# Fitting an antibody to the loops and tail of a cupin

How does an antibody grip a surface made mostly of loops, where nonpolar side chains lie among charges and exposed backbone? Covering the nonpolar patches is favorable, but polar groups buried along with them need partners to replace water. This site, on a cupin domain protein from Acetobacteraceae, poses that problem.

Target sequence: MTRIATACRYALAGVPLLMLAACAQPVAAPPQPKVTEVFRGHETALGQPLRFPTHDGTIVVSIYEIPPGARLPVHRHPQQRLAYVLAGQLRVSTPGGQSWNYKPGDVVMEMLDHWHSGETLGTETVRLLVIDQTEGNSPNVELHP

Starting antibody Fv: VH: QVQLQESGPGLVKPSETLSLTCTVSGFSVDHSSFHWVRQAPGKGLEWLGVILEEGFTDYNTPFTSRLTISVDTSKNQFSLKLSSVTAADTAVYYCARLYNNGLAHWGQGTLVTVSS VL: EIVLTQSPDFQSVTPKEKVTITCRASQSVIKFLHWYQQKPDQSPKLLIKHANKLVSGIPSRFSGSGSGTDFTLTINSLEAEDAATYYCQQTLIMPLTFGQGTKLEIK

Co-folded model of the target and the binder:
Amino acid sequence: MTRIATACRYALAGVPLLMLAACAQPVAAPPQPKVTEVFRGHETALGQPLRFPTHDGTIVVSIYEIPPGARLPVHRHPQQRLAYVLAGQLRVSTPGGQSWNYKPGDVVMEMLDHWHSGETLGTETVRLLVIDQTEGNSPNVELHP
Amino acid sequence: QVQLQESGPGLVKPSETLSLTCTVSGFSVDHSSFHWVRQAPGKGLEWLGVILEEGFTDYNTPFTSRLTISVDTSKNQFSLKLSSVTAADTAVYYCARLYNNGLAHWGQGTLVTVSS
Amino acid sequence: EIVLTQSPDFQSVTPKEKVTITCRASQSVIKFLHWYQQKPDQSPKLLIKHANKLVSGIPSRFSGSGSGTDFTLTINSLEAEDAATYYCQQTLIMPLTFGQGTKLEIK
């Protein structure tokens, strides 16, 4: 039964105690955890199967900040990288002409072993939470030779 | 053994085009990226641009209107053209190959002087 | 453009001493920071990749450390042949950029 902070005072006015309980303010619902699933999948942005570490698994978590008008060199990831866009607009493109645009709240499931680059669109710095799933101490970035 | 060798005129007149060639031996140019870097007398290194095997080029911002990097696979060479030169373009010019995430192979450098 | 600022610009050093050169980036480059050595009248030579990975064939007296914006090149016991100019370089953001250089001379 909902608690009534002022219930006793209404009884002094000749109103039954149950009537005083009915005059109580509504009780707000208690705060609840909220869970939102933002990504579920088994493929990279190119449709490749995901590659999880099998030995010497290492997780590296980084924050990337890519200023407006900046772009990354052409590179690839031999091991699985994913990113969550915290802010800004990111374009990822390949030398072959494919591209993907990402906005805050998007998950970038990076392609494996394929050459690509990234650039910041618009006037806001891109901020990414980057997660590398590596084997050993790999830097997980190969610049295009 | 990979080797790079810059060649071209050592003296160029103002307003003309500086043209250099990098000859590669011990490796084919059509499966690598090649960079141009210059160094003015008494100054530091300045990255100019790159060409990738797919023909993609990327140039340092001040040079986007004046710089062209190209490749000739039949001669195993890549080239630099810098138009409308001034005395500020006087420098030693290096070609370099990116390998294992670093500029691991460099030519010996060639001095180009821009003077009347 | 990411600006790399080295310190000091110049240092006169005694053989066998430990030498430290710093490189500060105008924004984080994570570990995409590399070191080069350039002896007088020679081409640059790659020493260290990704902040702390010594290149094969480079003497073990050279080491690197750091991440983010602050990086250090260390020469643990200076040899006479280490007299050179040292450059840091970043590869995170185009255009690729070098520090202004640190010149080491032997006393």

The site includes the target's strand around Tyr64, its loop from Pro67 to Val74, and its tail from Asn137 to Pro145. Numbering is sequential along each chain, rather than by an antibody scheme. Every structure and effect on binding described here is computed, not measured.

## The CDR1 loops and the base of CDR-H3

Is heavy-chain S32H, together with light-chain Q27Y, deleterious to binding?

Prediction: No, the pair is advantageous and becomes the running best. In CDR-L1, Tyr27 gives up glutamine's hydrogen bond to the target's Glu65 backbone but still rests against target Pro67, a plausible partner for an aromatic ring. In CDR-H1, His32 only grazes target Pro145, as serine does. These contacts do not reveal which edit helps.

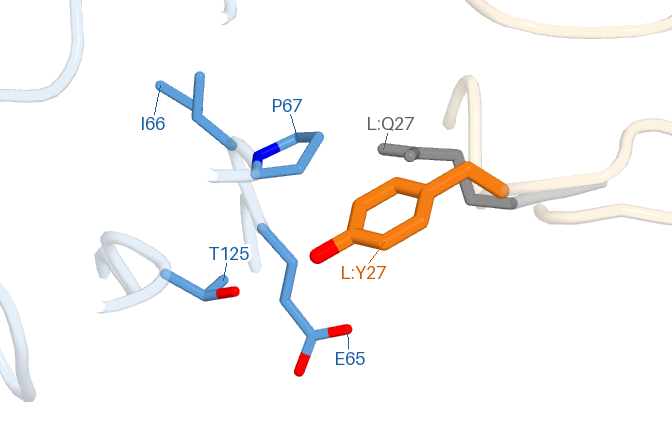
Light-chain Q27Y near target Glu65, Ile66 and Pro67, with the old side chain gray, the new one orange and target residues blue. Here and below, any dashes link polar atoms that lie close in one sampled model; the discussion ignores those that don't recur across predictions.

True or false: heavy-chain R97H strengthens binding to the target?

Prediction: False; binding is essentially unchanged, and the running best stays. Arg97, at the base of CDR-H3, has no lasting target contact, and histidine merely brushes target Pro145. Heavy-chain Glu53 loses its packing against target His144 at no evident cost.

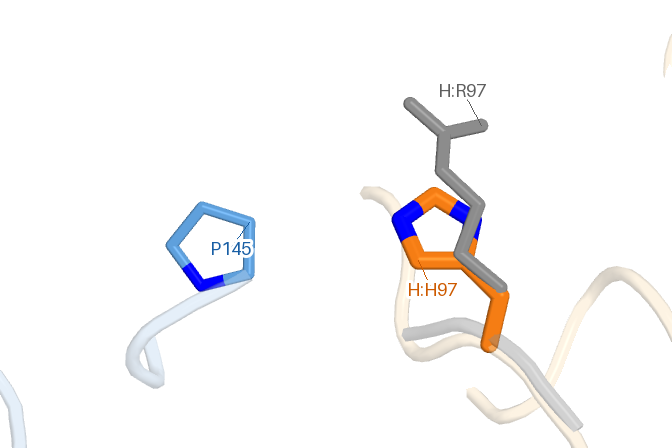
Heavy-chain R97H beside target Pro145.

## Around the target's strand and tail

Is the light-chain L92D variant worth synthesizing for tighter binding?

Prediction: No, it probably binds far worse. Leu92 in CDR-L3 lies against target Tyr64 and Leu72, whereas the aspartate variant cannot be placed reliably and is dropped. Burying a charge against that largely nonpolar patch is the likely problem.

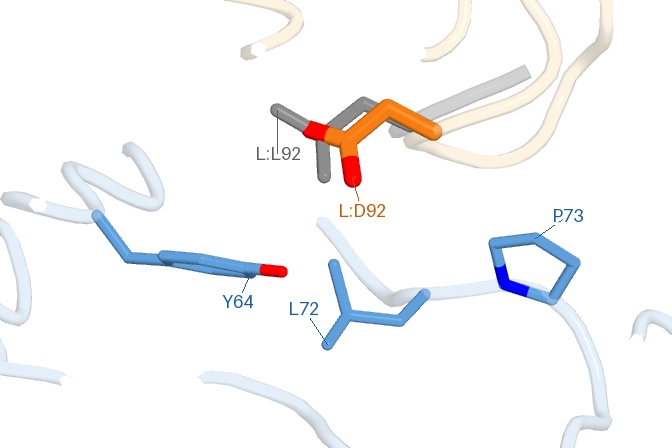
Light-chain L92D, overlaid on the earlier design's pose, with target Tyr64, Leu72 and Pro73.

With heavy-chain S33A and L98F, does the antibody bind more tightly or more loosely than the running best?

Prediction: Far more loosely, and neither edit is kept. Ser33 in CDR-H1 hydrogen-bonds to the target backbone at His144 and Pro145, while Leu98 in CDR-H3 meets target Leu143. The variant has no dependable modelled arrangement. Losing the hydroxyl, crowding the tail with a ring, or both could be responsible.

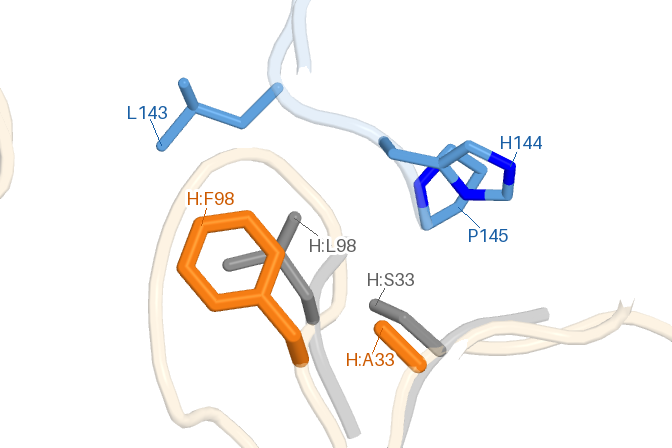
Heavy-chain S33A and L98F with target Leu143, His144 and Pro145.

Is heavy-chain S33V plus light-chain K53Y deleterious to binding?

Prediction: Yes, severely, so the running best stands. Valine lacks the hydroxyl that Ser33 offers the target's His144 backbone, and tyrosine may not reproduce the hydrogen bond from Lys53 in CDR-L2 to the target's Asn137 backbone. How this variant sits is uncertain, and the two effects cannot be separated.

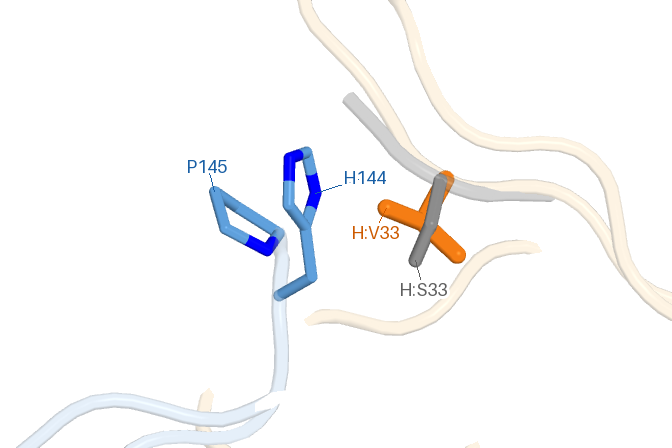
Heavy-chain S33V beside target His144 and Pro145.

True or false: heavy-chain L98I strengthens binding?

Prediction: True, binding improves, and the edit is carried forward. Isoleucine keeps leucine's contact with target Leu143 and also reaches Pro145, suggesting that branching nearer the backbone fits the tail better. Heavy-chain His32, Ser33 and Asp58 gain packing against target Pro145, His144 and Arg71, respectively, although heavy-chain Glu54 loses its hydrogen bond and packing with His144.

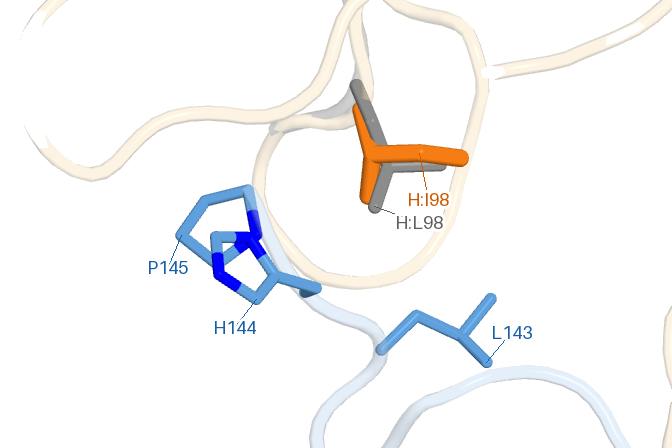
Heavy-chain L98I with target Leu143, His144 and Pro145.

Is light-chain L92F worth making if the goal is tighter binding?

Prediction: Yes, likely worth it, and it joins the running best. Leucine at this stage contacts only target Tyr64, while phenylalanine spans Tyr64 and Leu72. The broader ring probably covers this nonpolar patch more fully.

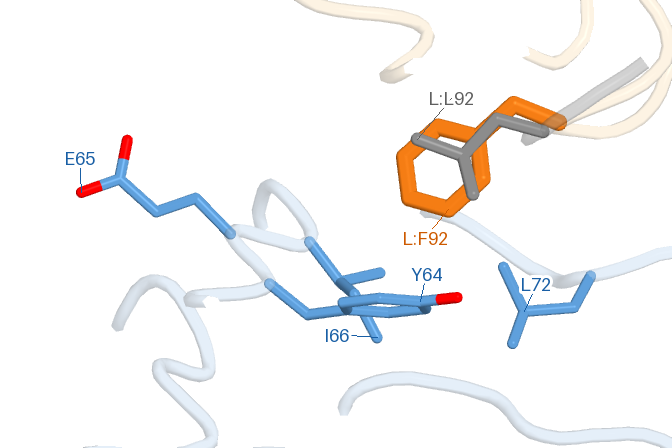
Light-chain L92F near target Tyr64, Ile66 and Leu72.

## Across the target's loop and tail

Do heavy-chain H31T and L52N make binding tighter or looser than in the running best?

Prediction: Looser, so both are set aside. Leu52 in CDR-H2 bridges target Val74 and His144, but polar asparagine holds neither. Position 31 in CDR-H1 only skims the tail with either residue. Heavy-chain Glu53 gains a hydrogen bond to His144, while heavy-chain Ser33 loses packing there. The missing nonpolar bridge is a plausible cause, though it is not tested alone.

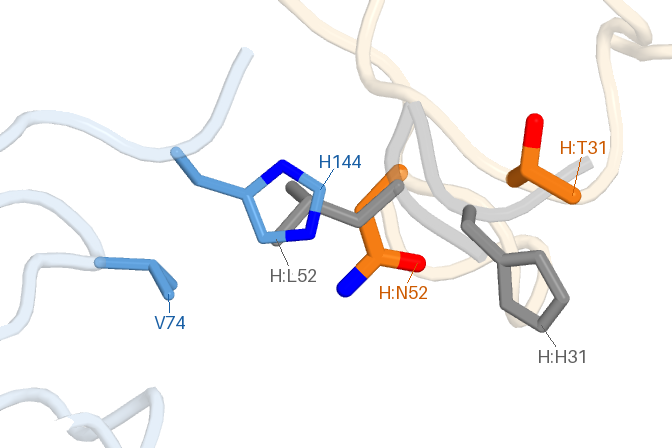
Heavy-chain L52N and H31T with target Val74 and His144.

Are heavy-chain Y59D and N101I deleterious together?

Prediction: Yes, deleterious, and the running best is retained. Asn101 in CDR-H3 hydrogen-bonds to the target backbone at Val141 and Leu143; isoleucine only lies against them. In CDR-H2, Asp59 loses tyrosine's faint contact with target Arg71. New contacts elsewhere, including a backbone hydrogen bond between heavy-chain Asn100 and target Leu143, apparently do not compensate. The lost amide may matter most, but either edit could contribute.

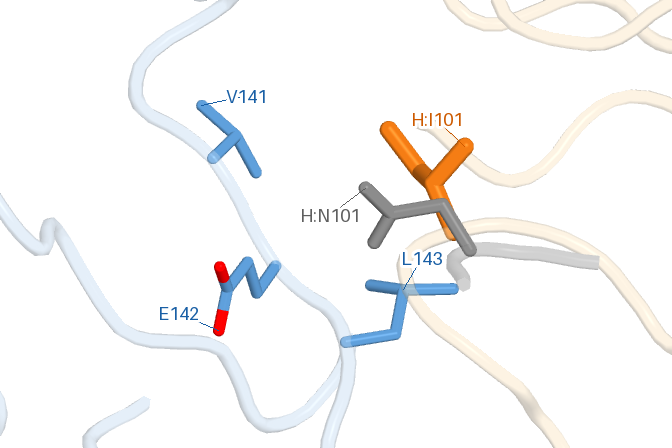
Heavy-chain N101I beside target Val141, Glu142 and Leu143.

True or false: heavy-chain H32A with light-chain F92V strengthens binding?

Prediction: False; binding gets much weaker, and the pair is discarded. His32 now rests on target Pro145, which alanine scarcely reaches. Valine loses phenylalanine's contact with target Tyr64 and only grazes Leu72 and Pro73. Both side chains shrink, probably leaving gaps in separate parts of the interface.

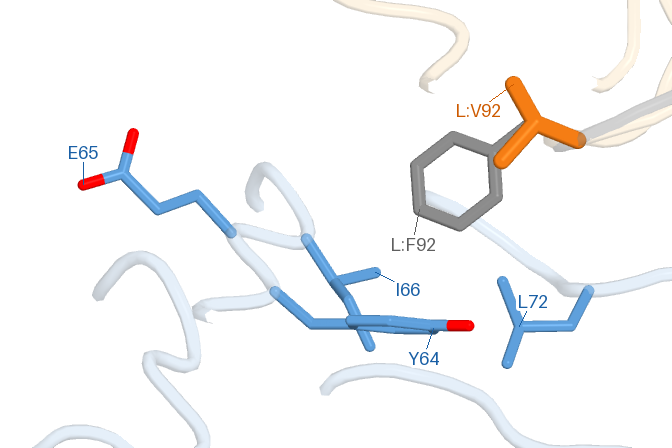
Light-chain F92V near target Tyr64, Ile66 and Leu72.

Is a variant with heavy-chain D58S and light-chain P95L worth synthesizing for tighter binding?

Prediction: No, it probably binds worse, and it is not kept. Asp58 in CDR-H2 forms a salt bridge with target Arg71, which neutral serine cannot replace. In CDR-L3, Leu95 loses proline's marginal contact with the same arginine, and heavy-chain Ser33 loses packing against target His144. The broken charge pair is a reasonable explanation, though not an isolated one.

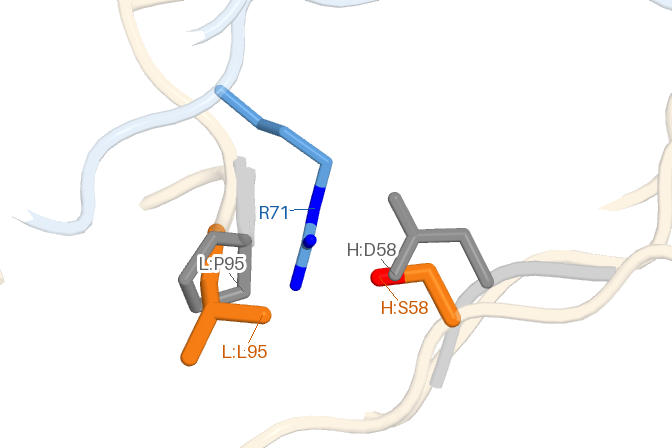
Heavy-chain D58S and light-chain P95L around target Arg71.

## The light-chain face and CDR-H1

Does light-chain I30L bind more tightly or more loosely than the running best?

Prediction: Neither; it binds about as well, and Ile30 stays. Both isomers lean on target Tyr64 from CDR-L1, so branching seems to matter little here.

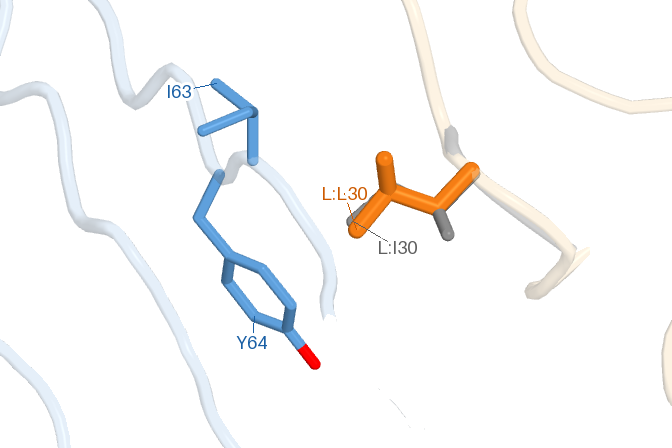
Light-chain I30L beside target Ile63 and Tyr64.

Is heavy-chain S33A combined with light-chain M94L deleterious?

Prediction: No, it is neutral, leaving the running best unchanged. Ala33 loses the hydroxyl's hydrogen bonds but keeps its backbone bond to target Pro145. Leu94 in CDR-L3 preserves methionine's contacts with target Arg71 and Pro73 and adds Leu72. Heavy-chain Glu53 gains a hydrogen bond to target His144, while heavy-chain Ile98 loses contact with His144 and Pro145.

Gains may offset losses. The result also casts suspicion on L98F in the earlier pairing with S33A, although the backgrounds differ.

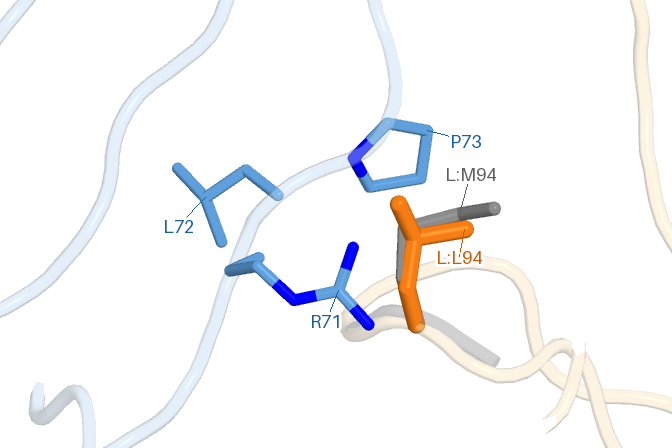
Light-chain M94L with target Arg71, Leu72 and Pro73.

True or false: light-chain M94I strengthens binding?

Prediction: False; binding is essentially unchanged, and Met94 remains. Isoleucine keeps the backbone hydrogen bond to target Arg71 and the packing against Arg71 and Pro73, while light-chain Phe32 picks up target Tyr64. A backbone bond needs no particular side chain, which may explain the tolerance.

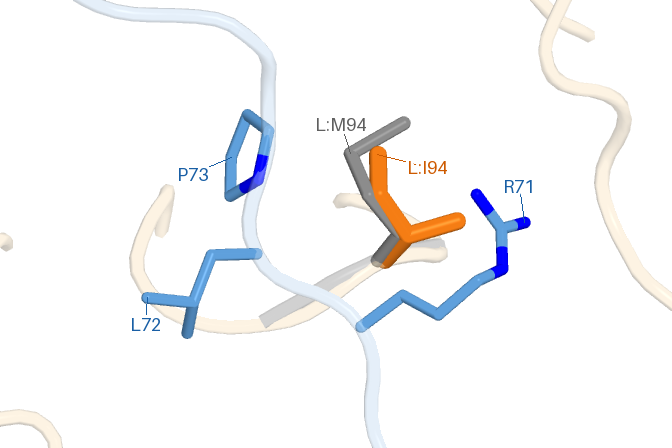
Light-chain M94I with target Arg71, Leu72 and Pro73.

## The whole interface

The best design overall carries heavy-chain S32H and L98I with light-chain Q27Y and L92F. It is predicted to bind far better than the start, with a confidently modelled interface.

Final sequence: VH: QVQLQESGPGLVKPSETLSLTCTVSGFSVDHHSFHWVRQAPGKGLEWLGVILEEGFTDYNTPFTSRLTISVDTSKNQFSLKLSSVTAADTAVYYCARIYNNGLAHWGQGTLVTVSS VL: EIVLTQSPDFQSVTPKEKVTITCRASYSVIKFLHWYQQKPDQSPKLLIKHANKLVSGIPSRFSGSGSGTDFTLTINSLEAEDAATYYCQQTFIMPLTFGQGTKLEIK

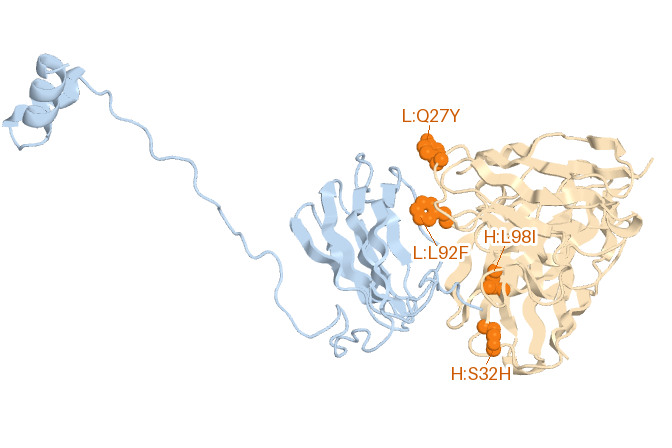
The final complex, with the target pale blue, the antibody pale orange and side chains that differ from the start as orange spheres.

Along the target's tail, the predictions favor isoleucine at heavy-chain 98 and, on evidence from paired edits, heavy-chain His32 against Pro145 and heavy-chain Asn101 as a backbone partner. Heavy-chain 33 seems safest kept small. On the strand and loop, they favor a large nonpolar side chain at light-chain 92, phenylalanine being the best tried. Paired edits also support nonpolar heavy-chain Leu52 against target Val74 and acidic heavy-chain Asp58 opposite target Arg71. Light-chain 30 and 94 accept similar hydrophobic residues.

The predictions argue against a negative charge at light-chain 92 and, less certainly, against a small residue there, a bulky ring at heavy-chain 98, or the removal of the heavy-chain Asn101 amide.